The site on this RNA-binding protein posed a problem of mixed chemistry. Its strands presented aliphatic side chains among charged ones, and the adjoining loops placed acidic residues near an arginine, so a binder had to reconcile nonpolar packing with charges of both signs. The binder studied was a nanobody (VHH) of 126 residues.

Target sequence: MCEATVYLGNGGEEKEIMRDVVLVQPEDDAWLLVSLLGEQKLVRGTIKRLDFLKHTVHLSQPQETAVES

Starting nanobody sequence: QVQLQESGGGLVQAGGSLTLSCAVSGLTFSLNMMGWFRQAPGKEREFVAAIRWRGGRAYYTDSVKGRFTISRDNAKNTVFLQMNSLKPEDTAVYYCAAFGSIYISLTTLKGDPDYWGQGTQVTVSS

Backbone model:
């Protein structure tokens, strides 16, 4: 199976945001995720972990602060 | 947090052109996409076009492809909708909208903006 499950986390908690992902492609400050069935999501974040044994991708949310960086 | 102000609406004859502008202010660093929606009298508000806040990728509803172009001026925090070959069916109140969500479904770009402008009327006479 080549499909992956993508999770999005902030701190210690993770949320499953997409199953059966066959493409993870960078898009400016985000990632384009495409599923086997053709669903597409655009997710802002950074890759925290790739687990090829479990077929998972773990993204961390960008840090959202009021102070302009 | 984010304020949106539309301008550029008006009355135009069929076949004509208009450019709508949307000035964006406030805490914009977390925005994902900017877009335009429209609502004709007695109808539901519908998606028209959207563009990535950081980048140039744009999305359009089928009825406006080839006639409308969405763009952005990064230096001015302004989003534009160039409307060409206007038809009476394009008559509506046009709303600027901003998507602040960390992730967005691109398969269905409906009804999820976090911020809305006040709207600007576009009237296309036959």
């Amino acid at each position: 199976m080549c499909e992956a499950t993508v999770y999005l986390g902030n701190g210690g908690e993770e949320k499953e945001i997409m199953r059966d992902v066959v493409l993870v492609q960078p898009e400016d400050d985000a990632w384009l995720l495409v599923s086997l069935l053709g669903e597409q999501k655009l997710v802002r974040g950074t890759i925290k972990r790739l687990d090829f044994l479990k077929h998972t991708v773990h993204l961390s949310q960008p840090q959202e602060t009021a102070v302009e960086s | 947090q984010v304020q949106l102000q539309e301008s550029g609406g008006g009355l135009v004859q069929a076949g004509g052109s208009l450019t709508l502008s949307c000035a964006v202010s406030g805490l914009t660093f977390s925005l994902n996409m900017m877009g335009w929606f429209r609502q004709a009298p007695g109808k539901e508000r519908e998606f028209v076009a959207a563009i990535r806040w950081r980048g140039g990728r744009a999305y359009y509803t089928d009825s406006v492809k080839g006639r409308f172009t969405i763009s952005r001026d990064n230096a001015k925090n302004t989003v534009f909708l160039q409307m060409n070959s206007l038809k009476p069916e394009d008559t509506a109140v046009y709303y600027c909208a901003a998507f602040g969500s960390i992730y967005i479904s691109l398969t269905t770009l409906k009804g999820d903006p976090d911020y809305w402008g006040q709207g600007t009327q576009v009237t296309v006479s036959s």

Every structure and binding effect described here was predicted by computation, and none was measured. Residues were numbered sequentially along each chain, without an antibody numbering scheme. In each trial a script made replacements in the incumbent, the best design up to that point, and the variant was compared with it.

## Trial 1: positions 105 and 106

The first trial applied p.Ser105Ala/p.Leu106Val to CDR3. Ser105 had grazed target Gln40 and Lys41, while Leu106 had packed against target Gln40 and Leu42 and shared a backbone hydrogen bond with Gln40. The predicted effect on binding was unfavorable, and the starting design was retained. The variant could not be placed reliably on the target. Shortening the leucine may have cost packing, but the two replacements could not be separated.

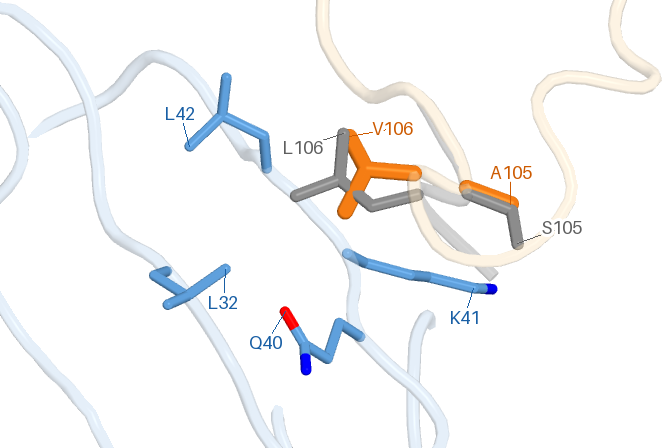
The p.Ser105Ala/p.Leu106Val site near target Gln40, Lys41 and Leu42, with old side chains gray, new ones orange and target residues blue. Here and below, any dashes link polar atoms that lie close in one sampled model; the text counts only contacts that most of the models share.

## Trial 2: position 30

In CDR1, p.Ser30Thr altered a residue whose backbone had hydrogen-bonded to target Arg44. The replacement left predicted binding about unchanged and was not kept. The variant's pose was uncertain, although a backbone contact might be expected to tolerate an added methyl group.

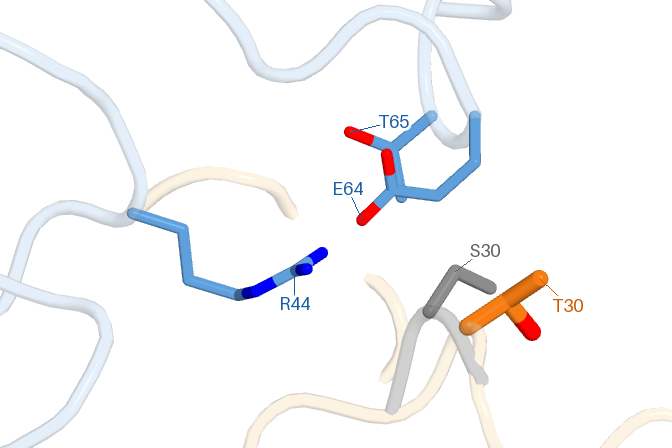
The p.Ser30Thr replacement with target Arg44, Glu64 and Thr65.

## Trial 3: position 57

The CDR2 replacement p.Arg57Val removed an arginine that had formed a salt bridge with target Glu27. In terms of predicted binding, the variant was on par with the incumbent, which stayed. No dependable pose emerged, but the outcome suggested that this salt bridge was dispensable in the starting design.

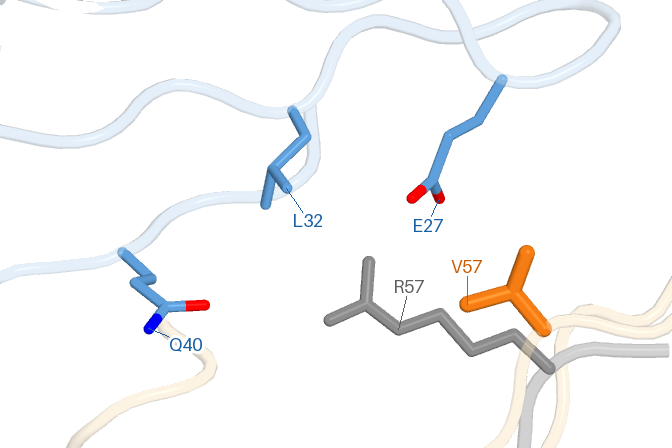
The p.Arg57Val replacement with target Glu27, Leu32 and Gln40.

## Trial 4: position 103

Before p.Tyr103Arg, the CDR3 tyrosine had packed against target Lys15, Ile17 and Val43 and hydrogen-bonded to Lys15. The variant was predicted to bind worse and was discarded. Its position on the target was unresolved. A positive charge was plausibly ill suited to aliphatic surroundings bordered by a lysine.

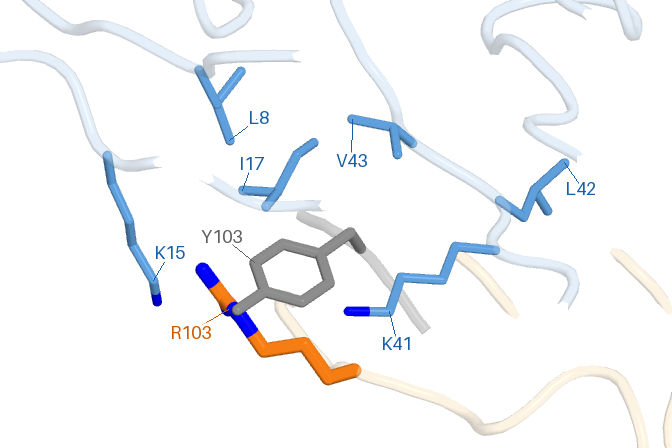
The p.Tyr103Arg variant laid onto the earlier design's pose, with target Lys15, Ile17 and Val43.

## Trial 5: positions 32 and 102

This trial combined p.Asn32Glu/p.Ile102Leu. Asn32 in CDR1 had rested against target Arg44, and Ile102 in CDR3 had packed against target Leu8, Arg44, Gln61 and Pro62, with a backbone hydrogen bond to Arg44. The computed effect on binding was favorable, and the variant became the incumbent.

Glu32 kept the packing and added a salt bridge to Arg44, while Leu102 preserved the isoleucine's contacts. Elsewhere, binder Phe29, Ser30 and Arg54 lost their respective contacts with target Glu64, Arg44 and Asp29. The new charge pair offered a plausible explanation, but neither replacement was tested alone.

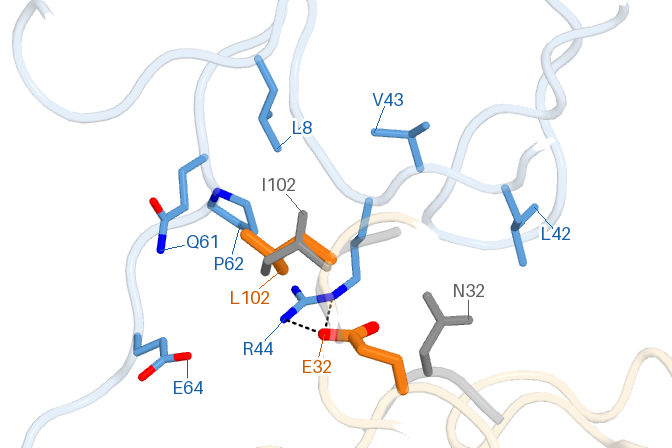
The p.Asn32Glu/p.Ile102Leu replacements with target Leu8, Arg44, Gln61 and Pro62.

## Trial 6: position 103

The replacement p.Tyr103Val removed a ring that now lay against target Leu8, Lys15, Ile17 and Val43 and hydrogen-bonded to Lys15. It strengthened predicted binding and was carried forward. Valine touched only Ile17 and Val43. A compact aliphatic group apparently fitted this patch well enough to outweigh the lost contacts.

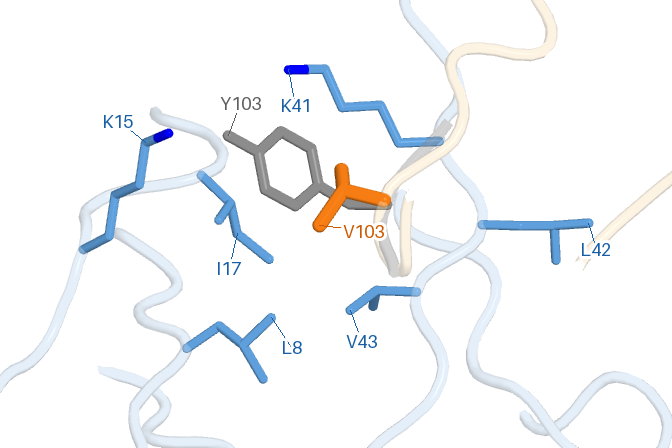
The p.Tyr103Val replacement with target Leu8, Lys15, Ile17 and Val43.

## Trial 7: positions 57 and 104

In p.Arg57Tyr/p.Ile104Val, the original arginine had a salt bridge to target Glu27 and a backbone hydrogen bond to target Asp28, and the CDR3 isoleucine paired through its backbone with target Leu42. The variant was modelled as an inferior binder to the incumbent and was set aside. Val104 kept the backbone pairing, whereas Tyr57 merely packed against Glu27. The lost polar contacts may have mattered in this background, though the shorter side chain at 104 could also have contributed.

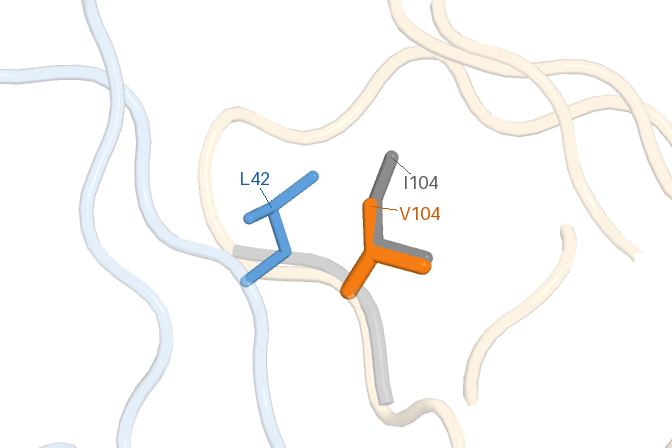
The p.Ile104Val replacement with target Leu42.

## Trial 8: position 102

With p.Leu102Asp, a carboxylate replaced the leucine that had packed against target Leu8, Arg44, Gln61 and Pro62 and bonded to the Arg44 backbone. This variant was expected to bind worse and was dropped. Aspartate made only glancing contacts and formed no salt bridge with Arg44, suggesting that the position called for nonpolar bulk despite the nearby charge.

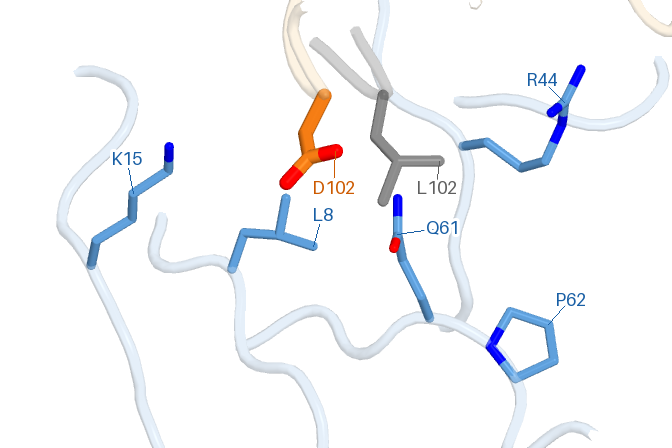
The p.Leu102Asp replacement with target Leu8, Arg44, Gln61 and Pro62.

## Trial 9: position 57

The replacement p.Arg57Asp reversed the charge of the residue that had engaged target Glu27 and Asp28. Its predicted effect on binding was unfavorable, so arginine remained. Asp57 sat close to both target carboxylates. Since neutral valine had been tolerated earlier, repulsion probably mattered beyond the loss of the salt bridge.

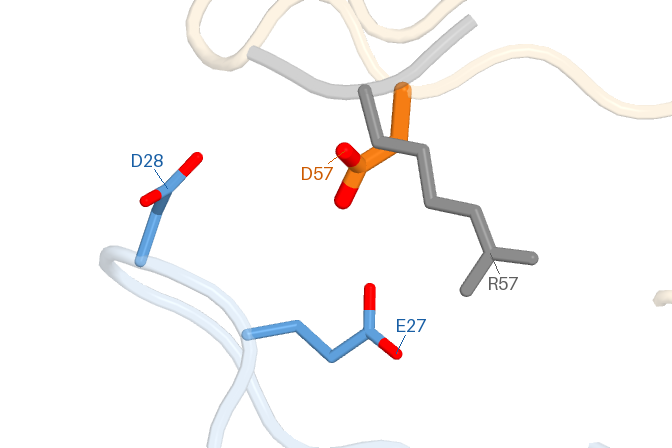
The p.Arg57Asp replacement with target Glu27 and Asp28.

## Trial 10: position 103

Next, p.Val103Asp put a charge where valine had packed against target Ile17 and Val43. It greatly weakened predicted binding and was rejected. No trustworthy pose was obtained, but burying a carboxylate against aliphatic side chains would probably have carried a heavy desolvation cost.

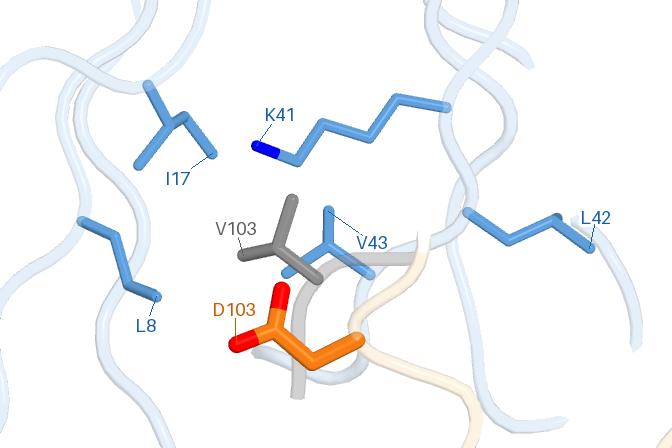
The p.Val103Asp replacement with target Leu8, Ile17 and Val43.

## Trial 11: position 103

The replacement p.Val103Gly deleted the side chain that met target Ile17 and Val43. In predicted binding, the variant was far inferior to the incumbent, which was kept. The binder again had no well-defined placement. Glycine presumably left the patch uncovered and may also have loosened CDR3.

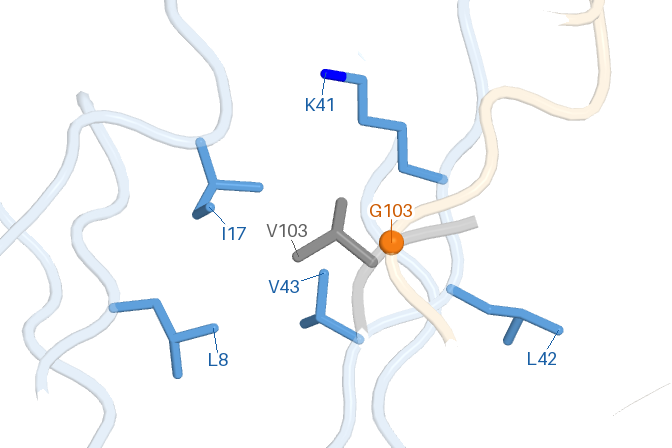
The p.Val103Gly replacement with target Ile17, Leu42 and Val43.

## Trial 12: position 105

In p.Ser105Arg, a long cationic side chain replaced the serine that had brushed target Gln40 and Lys41. The variant was computed to bind worse and was not adopted. Arg105 formed a salt bridge with target Glu39 but also packed against the like-charged Lys41, which may have outweighed the attraction.

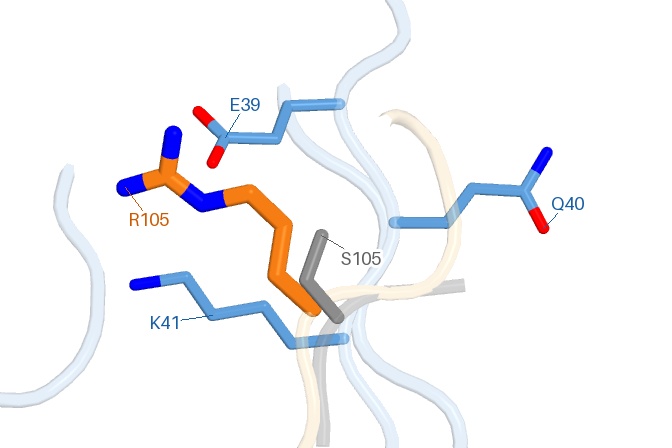
The p.Ser105Arg replacement with target Glu39, Gln40 and Lys41.

## Trial 13: position 52

The CDR2 replacement p.Arg52Gly removed an arginine that had formed a salt bridge with target Asp29 while lying near target Arg44. The modelled effect on binding was strongly unfavorable, and the incumbent stood. The variant's pose could not be established. The salt bridge may have anchored CDR2, although glycine could also have disturbed the loop itself.

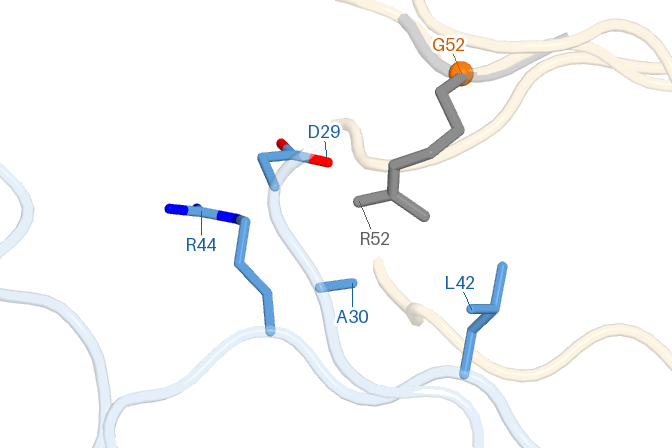
The p.Arg52Gly variant laid onto the earlier design's pose, with target Asp29, Leu42 and Arg44.

## Trial 14: position 112

The replacement p.Asp112Ser concerned a CDR3 residue with no consistent target contact. It greatly strengthened predicted binding, and the variant became the incumbent. Serine likewise made no steady contact, and the only gain was packing of binder Arg57 against target Glu27. The contacts did not explain so large an effect; altered loop conformation or net charge remained possibilities.

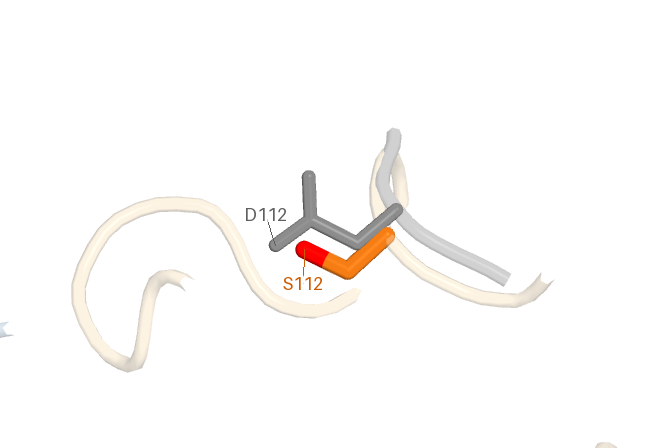
The p.Asp112Ser replacement, with no target residue close enough to be drawn.

## Trial 15: position 102

With p.Leu102Val, the side chain lying against target Leu8, Arg44, Gln61 and Pro62 was shortened. The variant was predicted to be a far poorer binder than the incumbent and was discarded. Valine kept the backbone bond to Arg44 but packed only against Gln61, and several CDR2 contacts shifted. It probably lacked the reach that both leucine and isoleucine had provided.

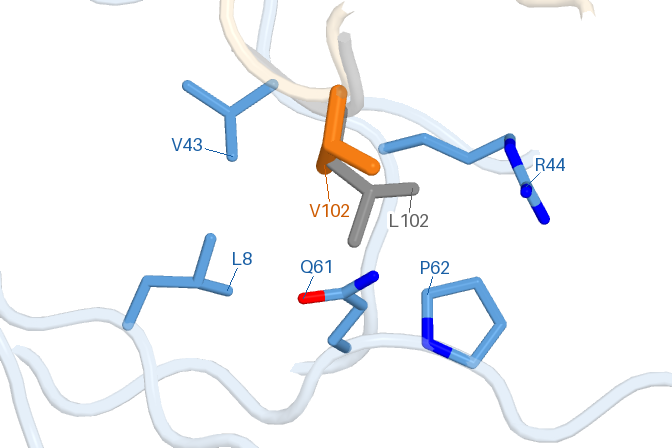
The p.Leu102Val replacement with target Leu8, Arg44, Gln61 and Pro62.

## Trial 16: position 99

The replacement p.Phe99Ile changed a CDR3 residue that had no stable contact with the target. The variant was expected to bind worse, so phenylalanine stayed. Isoleucine made no steady contact either, yet packing was rearranged: binder Glu32 lost it with target Arg44 and binder Arg57 with target Glu27, while binder Arg52 and Arg54 gained some. The ring may have supported the binding loops indirectly.

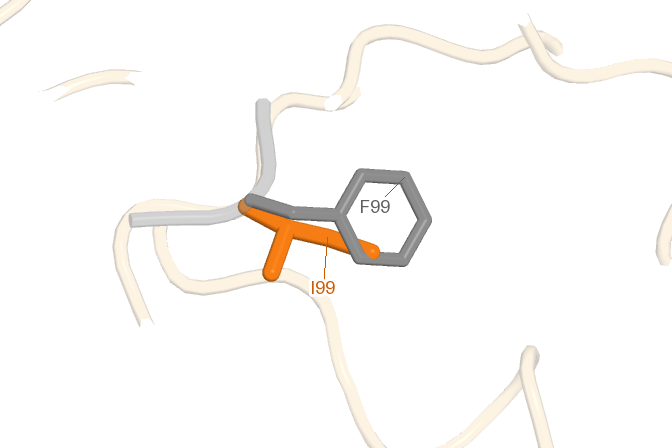
The p.Phe99Ile replacement, with no target residue near enough to be shown.

## Trial 17: position 56

In CDR2, p.Gly56Lys added a side chain where glycine had only skimmed target Asp28. The predicted effect on binding was favorable, and the replacement was carried forward. Lys56 made a backbone hydrogen bond to Asp28. Binder Arg52 gained packing against target Asp28 and Leu42, as did binder Arg54 against target Arg44. No new salt bridge appeared, so the benefit may have come from a better-seated loop or more diffuse attraction to the acidic patch.

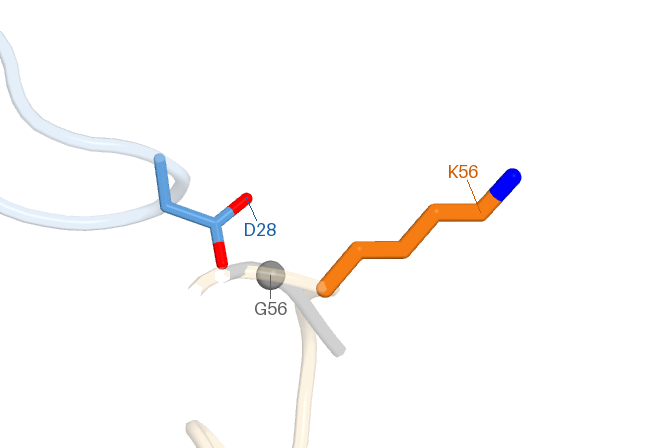
The p.Gly56Lys replacement with target Asp28.

## Trial 18: position 103

The replacement p.Val103Trp put an indole where valine had contacted target Ile17 and Val43. It markedly weakened predicted binding and was not retained. Tryptophan additionally reached target Leu8 and Lys15, but binder Arg54 lost its packing against target Arg44. As with tyrosine, wider contact did not mean a better fit, and the large ring may have hindered seating of the binder.

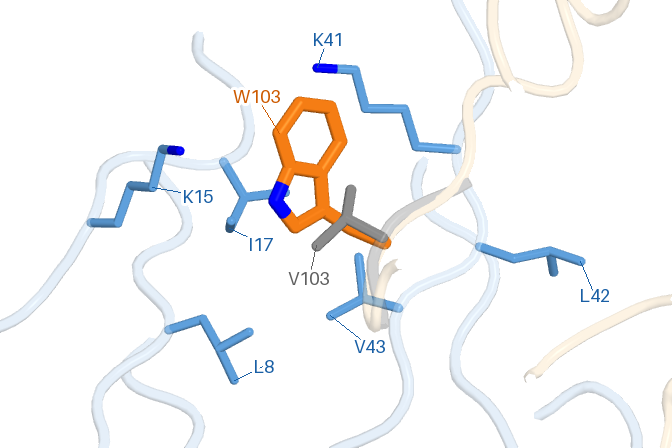
The p.Val103Trp replacement with target Leu8, Lys15, Ile17 and Val43.

## Trial 19: position 106

In p.Leu106Phe, the original leucine had packed against target Gln40 and Leu42 and hydrogen-bonded to the Gln40 backbone. In computed binding, the variant was far inferior to the incumbent and was rejected. Phenylalanine packed against target Leu32, Gln40 and Lys41, but lost both the Leu42 contact and the backbone bond, and CDR2 contacts were rearranged. The ring probably pushed this end of the loop away from its strand pairing.

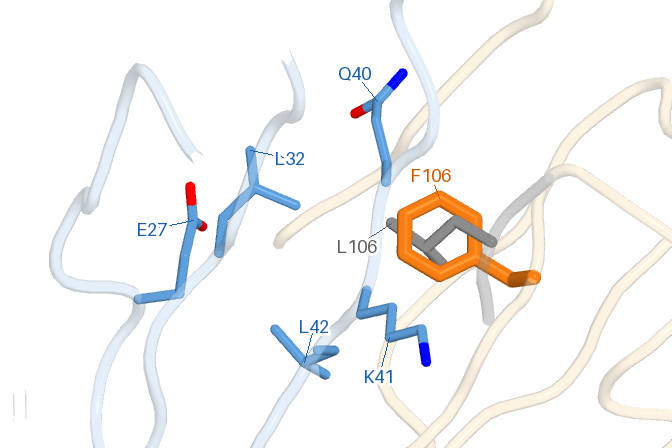
The p.Leu106Phe replacement with target Leu32, Gln40, Lys41 and Leu42.

## The resulting design

The best design overall arose in trial 17 and carried p.Asn32Glu/p.Gly56Lys/p.Ile102Leu/p.Tyr103Val/p.Asp112Ser. It was predicted to bind far better than the starting nanobody, and its interface was modelled with confidence.

Final nanobody sequence: QVQLQESGGGLVQAGGSLTLSCAVSGLTFSLEMMGWFRQAPGKEREFVAAIRWRGKRAYYTDSVKGRFTISRDNAKNTVFLQMNSLKPEDTAVYYCAAFGSLVISLTTLKGSPDYWGQGTQVTVSS

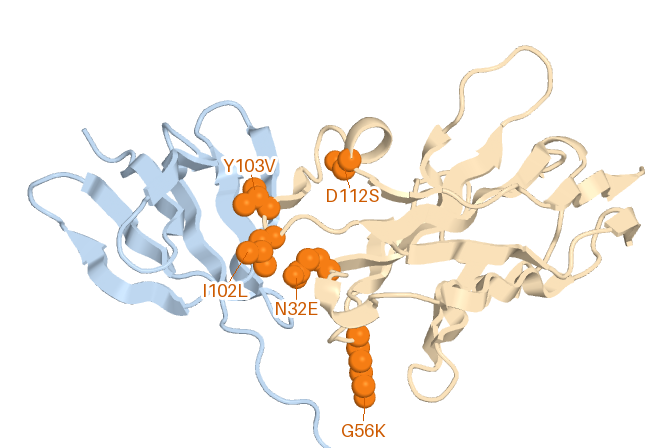
The whole final complex, with the target pale blue, the binder pale orange and side chains differing from the start as orange spheres.

The predictions favored a CDR3 that ran along the target strand, with binder residues 102, 104, 106 and 107 hydrogen-bonding to the backbone of target Arg44, Leu42 and Gln40. Its side chains needed to be aliphatic and closely sized: leucine at 102 to span target Leu8, Arg44, Gln61 and Pro62, valine at 103 against target Ile17 and Val43, and leucine at 106 against target Gln40 and Leu42.

Around this core, the predictions favored a basic CDR2 facing target Glu27, Asp28 and Asp29, with Arg52 especially important, Lys56 beneficial and Arg57 retained. Binder Glu32 complemented target Arg44, although its contribution was never isolated. Away from direct contact, serine was preferred to aspartate at 112, and phenylalanine to isoleucine at 99.

The changes disfavored in the predictions were charge at 102 or 103, an acid at 57, arginine at 105 beside target Lys41, shortening of 102, glycine at 52 or 103, and bulky aromatic rings at 103 or 106.